# Nanobody swaps against a DUF1642 domain-containing protein

Target, a DUF1642 domain-containing protein from Lactiplantibacillus plantarum: MKVCNREPLESEQFNSSEEQAKKLGIIRYRGHWYFPTSSGDQEVLNGDWIVNKSNSGTCIMTDEEFQQQYAGLPVIPKAVADWIERGKSEYIDLDTALMLIIAARADAPEVTGPSKLIWSTHIADIAIAWSIGYQVEVDK

Starting nanobody, numbered sequentially along the chain: QVQLQESGGGLVQPGGSLRLSCAASGTGSRLLYMGWYRQAPGKERELVASILFGGFTDYAESVEGRFTISRDNVKNTLYLQMNSLKPEDTAMYYCRDWQSNSWGQGTQVTVSS

Every structure here, and every gain, loss or tie in binding, was computed rather than measured.

## Step 1: Arg96→Lys

With Arg96→Lys in CDR3, the nanobody was expected to be an equally strong binder. The arginine had only grazed the target's Asp107, whereas lysine formed a salt bridge with it. The positive charge was conserved, and the new pairing brought no evident advantage. The starting design remained the template.

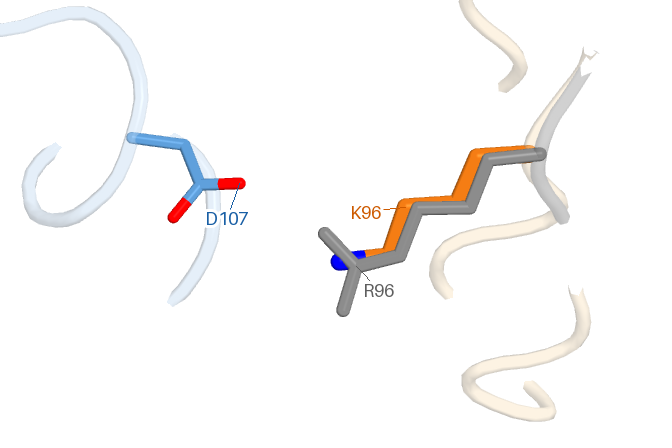
Arg96→Lys beside the target's Asp107, with the old side chain in gray, the new one in orange and target residues in blue. The close-ups each come from a single predicted structure, whose polar contacts are dashed; the text counts only contacts that most of the models share.

## Step 2: Leu52→Asp

Leu52→Asp in CDR2 gave what was expected to be a weaker binder. Leucine had rested against the target's Trp83, Leu100 and Trp119. Aspartate made only a hydrogen bond to Trp83, while the binder's Trp98 picked up the target's Ala104. Placing a charge on this hydrophobic surface probably cost more than those contacts returned, and Leu52 was kept.

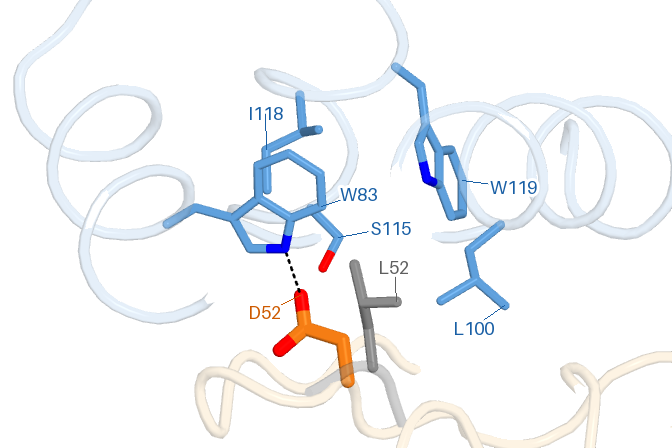
Leu52→Asp with the target's Trp83, Leu100 and Trp119.

## Step 3: Phe53→Ser

A much weaker binder was expected from Phe53→Ser, also in CDR2. The phenylalanine ring had lain against the target's Trp83, Gly87, Ile92 and Leu100, and its backbone had hydrogen-bonded to Trp83. With serine, the nanobody could not be placed reliably on the target. A small polar side chain presumably left too much of this patch uncovered, and the swap was dropped.

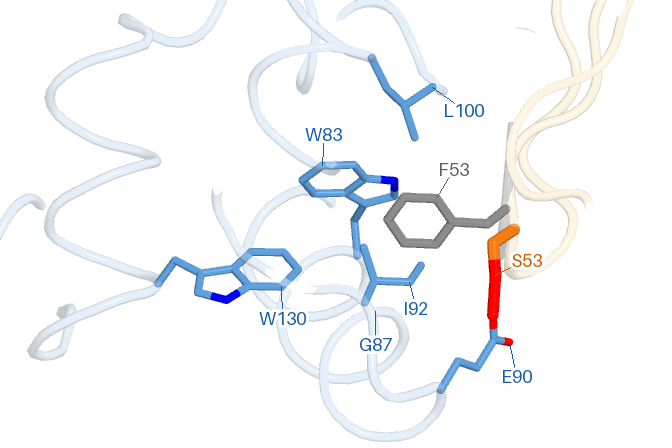
Phe53→Ser with the target's Trp83, Gly87, Ile92 and Leu100.

## Step 4: Phe53→Ile

The Phe53→Ile variant was expected to be a weaker binder than the template. Isoleucine touched the target's Glu90 and Ile92 but lost Trp83, Gly87, Leu100 and the backbone hydrogen bond. The binder's Phe56 gained a contact with the target's Asp82. Hydrophobicity alone seemed insufficient, perhaps because a branched chain could not spread as a flat ring did. Phe53 stayed.

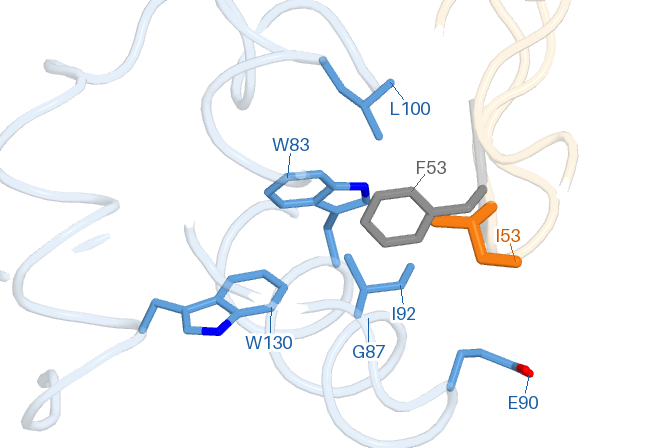
Phe53→Ile with the target's Trp83, Glu90, Ile92 and Leu100.

## Step 5: Gly54→Gln

Gly54→Gln in CDR2 was expected to make the nanobody a weaker binder. Glycine had brushed the target's Arg86, and glutamine found no lasting partner. The binder's Phe56 now met Arg86, but Phe53 lost the target's Leu100. Glycine permits backbone angles that other residues resist, so replacing it may have disturbed the loop holding Phe53. The template was unchanged.

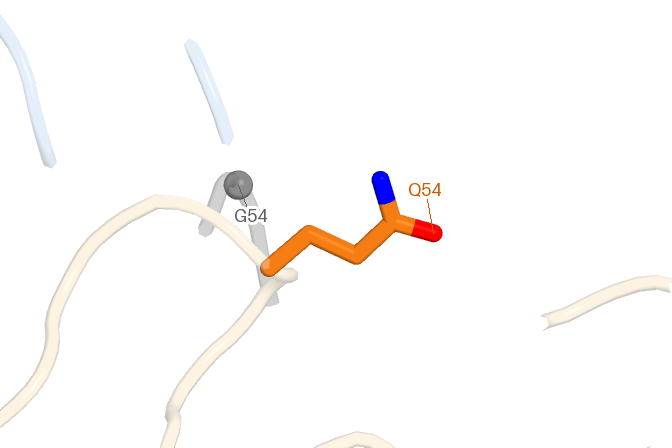
Gly54→Gln, with the old binder laid onto the new pose and no target residue near enough to be drawn.

## Step 6: Asp58→Phe

After Asp58→Phe in CDR2, the design was expected to be a stronger binder. Aspartate had touched the target's Val111 and hydrogen-bonded to Ser115 and Trp119. Phenylalanine gave up those bonds and settled against Ala104, Val111 and Ser115. The binder's Tyr33 traded the target's Leu100 for contact and a hydrogen bond with Asp107, and Phe53 reached the target's Ala97.

A ring probably suited this largely nonpolar site better than a carboxylate, which is costly to strip of water. This design became the template.

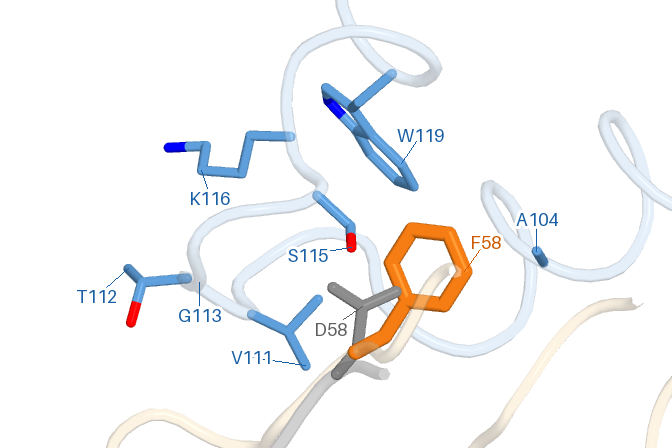
Asp58→Phe with the target's Ala104, Val111, Ser115 and Trp119.

## Step 7: Leu32→Met, Phe56→Ala and Ser100→Asp

Together, Leu32→Met in CDR1, Phe56→Ala in CDR2 and Ser100→Asp in CDR3 were expected to yield a stronger binder. Methionine kept leucine's contacts with the target's Ile92 and Leu100 and added Thr96. Phe56 had covered the target's Ala79, Trp83, Ser115 and Ile118, whereas alanine only skimmed the last three. Neither residue at binder position 100 engaged the target consistently.

The backbones of the binder's Gly54 and Tyr59 gained hydrogen bonds to the target's Glu90 and Thr112, respectively, while Tyr33 lost the target's Ala103 and Phe58 lost Ala104. A smaller residue at 56 may have let CDR2 settle, but no single swap could be credited. All three entered the template.

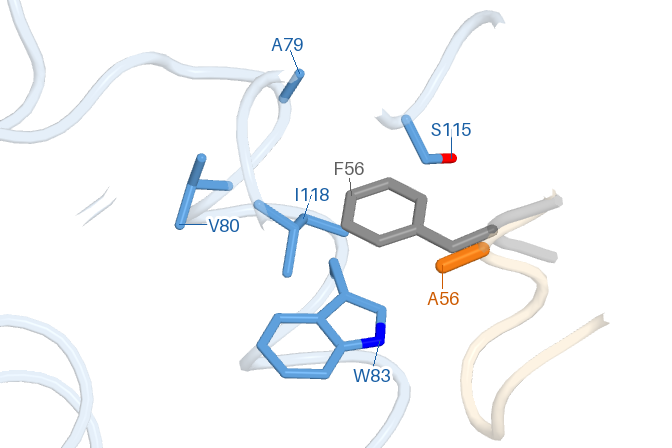
Phe56→Ala with the target's Ala79, Trp83, Ser115 and Ile118.

## Step 8: Arg96→Tyr

Arg96→Tyr was expected to leave a far weaker binder. In this template the arginine formed a salt bridge with the target's Asp107, and with tyrosine no dependable binding arrangement emerged. Since lysine had been tolerated earlier, the position appeared to need a positive, flexible side chain. Arg96 was retained.

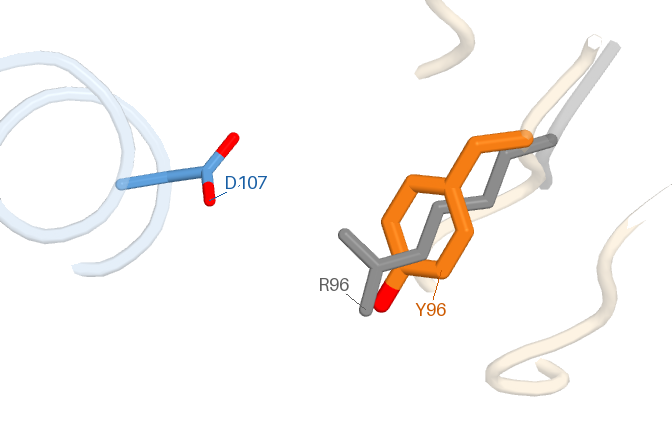
Arg96→Tyr beside the target's Asp107.

## Step 9: Gln99→Phe

With Gln99→Phe in CDR3, a much weaker binder was expected. Glutamine had leaned on the target's Leu100. The nanobody now bound in a different orientation, with Phe99 against the target's Trp83, Leu100, Ile101, Ala104, Ser115, Ile118 and Trp119 and its backbone hydrogen-bonded to Trp83 and Arg86. Much of that surface had belonged to CDR2, so the new ring probably competed with the existing interface. The swap was discarded.

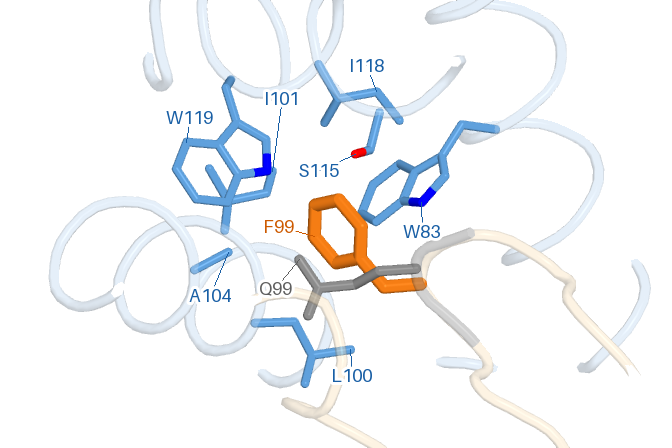
Gln99→Phe with the target's Trp83, Leu100, Ile118 and Trp119, the old binder laid onto the new pose.

## Step 10: Phe53→Ile

On the current template, Phe53→Ile was expected to give a far weaker binder. The ring had by now spanned the target's Trp83, Gly87, Ile92, Ala97, Leu100 and Trp130. Isoleucine kept the backbone hydrogen bond to Trp83 but otherwise met only Glu90 and Ile92. The binder's Gly54 lost its bond to Glu90, although Tyr33 regained the target's Ala103. The penalty exceeded that of step 4, possibly because there was more to lose. Phe53 again stayed.

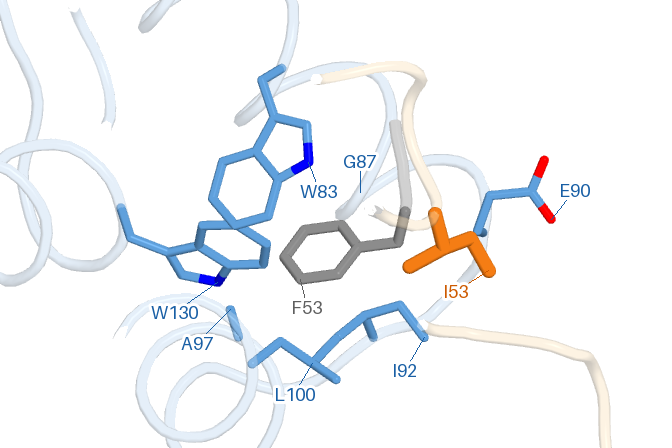
Phe53→Ile with the target's Trp83, Ile92, Ala97, Leu100 and Trp130.

## Step 11: Tyr59→His

Tyr59→His in CDR2 produced what was expected to be a stronger binder. Tyrosine had touched the target's Pro114 and made backbone hydrogen bonds with Thr112, while histidine held no persistent contact. The binder's Tyr33, Leu52 and Ala56 gained the target's Ala103, Trp119 and Ile118, respectively. Meanwhile Leu47 lost the target's Ala108, and Phe58 lost Ser115 and Trp119. These mixed shifts did not clearly explain the improvement. His59 was carried into the template.

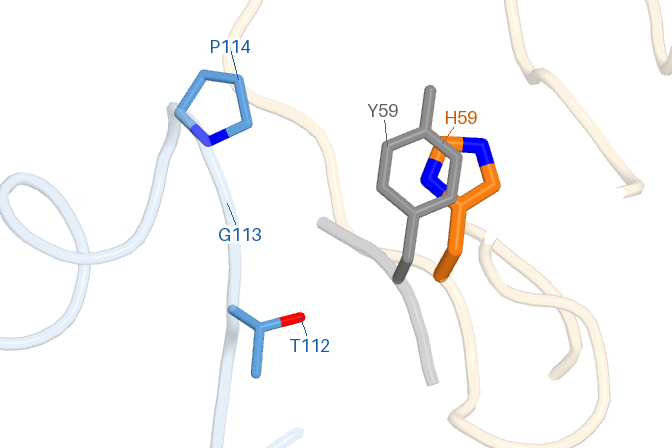
Tyr59→His with the target's Thr112, Gly113 and Pro114.

## Step 12: Gln99→Phe

Repeated on the His59 template, Gln99→Phe was expected to be a much weaker binder. Glutamine had only lightly met the target's Thr96 and Met99. The nanobody again changed orientation, setting Phe99 against the target's Trp83, Leu100, Ile101, Ala104 and Ser115, with backbone hydrogen bonds to Trp83 and Arg86. Extensive contact by one residue apparently could not replace the original arrangement, and Gln99 was kept.

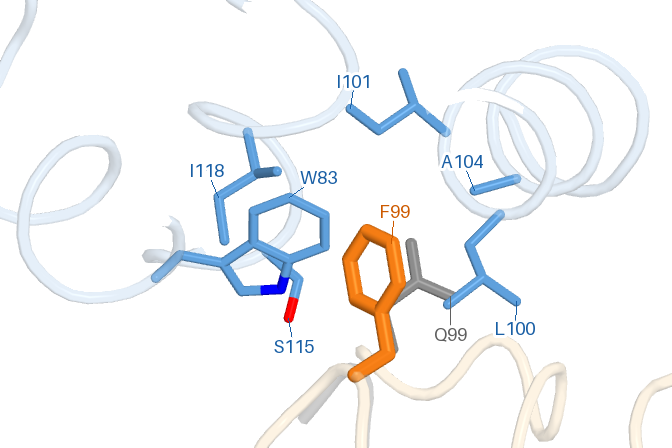
Gln99→Phe with the target's Trp83, Leu100, Ile101 and Ala104, the old binder laid onto the new pose.

## Step 13: Tyr33→Val

A far weaker binder was expected after Tyr33→Val in CDR1. Tyrosine had covered the target's Ala103 and Ala104 and hydrogen-bonded to Asp107. The valine variant had no trustworthy predicted placement. Valine is short and lacks a hydroxyl, so it probably could do neither job. The template kept Tyr33.

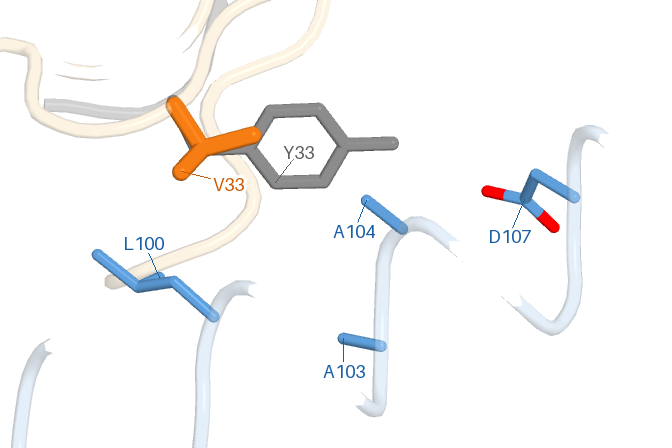
Tyr33→Val with the target's Ala103, Ala104 and Asp107.

## Step 14: Met32→Leu, Ala56→Tyr and Asn101→Asp

The combination of Met32→Leu, Ala56→Tyr and, in CDR3, Asn101→Asp was expected to be a weaker binder. Leucine held the target's Ile92 and Leu100 but gave up Thr96. Tyr56 kept alanine's contact with the target's Ile118, added Trp83 and hydrogen-bonded to the backbone of Ala79. Binder position 101 had no stable partner before or after.

The binder's Tyr33 gained packing against the target's Asp107, but Leu52 lost the target's Ile101 and Gly54 lost its bond to Glu90. This roughly reversed part of step 7, suggesting that Met32, Ala56 or both helped, though neither was isolated. None of the swaps was kept.

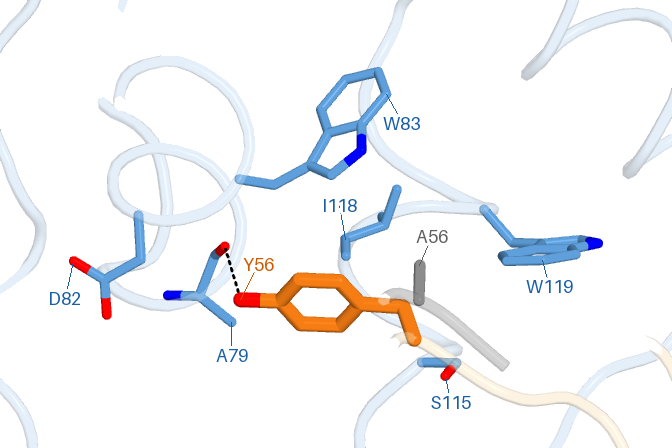
Ala56→Tyr with the target's Ala79, Trp83 and Ile118.

## Step 15: Phe53→Leu

Phe53→Leu was expected to make a much weaker binder. The ring's broad contact, from the target's Trp83 to Trp130, gave way to a complex too uncertain to interpret. Like isoleucine, leucine offered hydrophobicity without a flat aromatic face, which this site seemed to require. Phe53 remained.

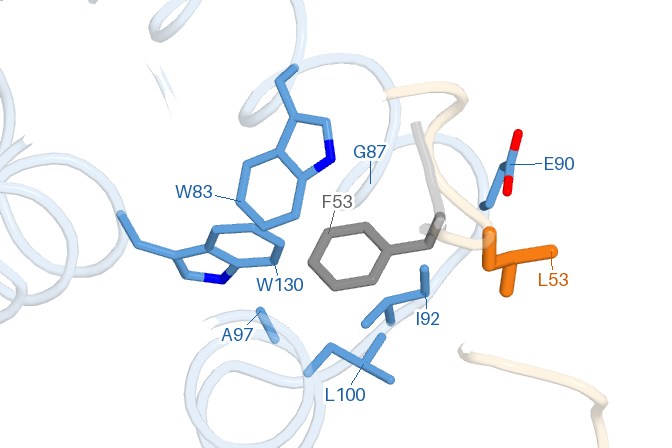
Phe53→Leu with the target's Trp83, Ile92, Leu100 and Trp130.

## Step 16: Tyr33→Asp

The Tyr33→Asp variant was expected to be a far weaker binder. No credible bound arrangement was found once the ring over the target's Ala103 and Ala104 and its bond to Asp107 were gone. Aspartate might have repelled Asp107, but neutral valine had also fared badly, so losing tyrosine was probably the shared cause. The swap was dropped.

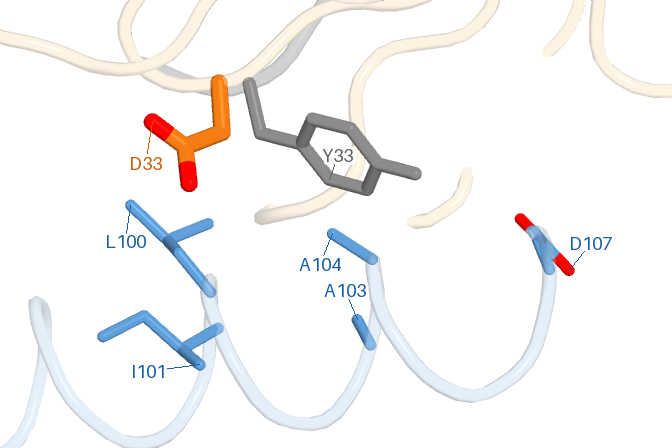
Tyr33→Asp with the target's Ala103, Ala104 and Asp107.

## The resulting design

The best design was the template from step 11: QVQLQESGGGLVQPGGSLRLSCAASGTGSRLMYMGWYRQAPGKERELVASILFGGATFHAESVEGRFTISRDNVKNTLYLQMNSLKPEDTAMYYCRDWQDNSWGQGTQVTVSS

It carried Leu32→Met, Phe56→Ala, Asp58→Phe, Tyr59→His and Ser100→Asp. It was expected to be a much stronger binder than the starting nanobody, and its interface was predicted with confidence.

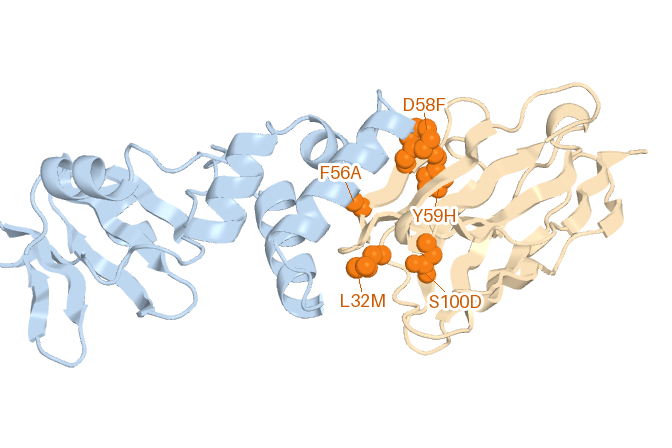
The final complex, with the target in pale blue, the binder in pale orange and side chains that differ from the start as orange spheres.

## What this target wants from a binder

The predictions favored hydrophobic cover of the target's helices around Trp83 and Leu100. Binder position 53 needed its aromatic ring, and position 52 preferred leucine to aspartate. Tyr33 supplied both a ring over the target's Ala103 and Ala104 and a hydrogen bond to Asp107. Phenylalanine was favored at 58, where it finally lay against the target's Ala108 and Val111. His59 was preferred for unclear reasons, while Met32, Ala56 and Asp100 were supported only as a group.

The target's acidic residues provided polar anchors. Glu90 accepted a salt bridge from the binder's framework Arg71 and a backbone hydrogen bond from Gly54, and binder position 96, near Asp107, suited arginine or lysine.

The predictions argued against non-aromatic residues at binder positions 33 and 53, a negative charge at 52, glutamine in place of Gly54, tyrosine at 96, and phenylalanine at 99, which gained contacts of its own but reoriented the nanobody.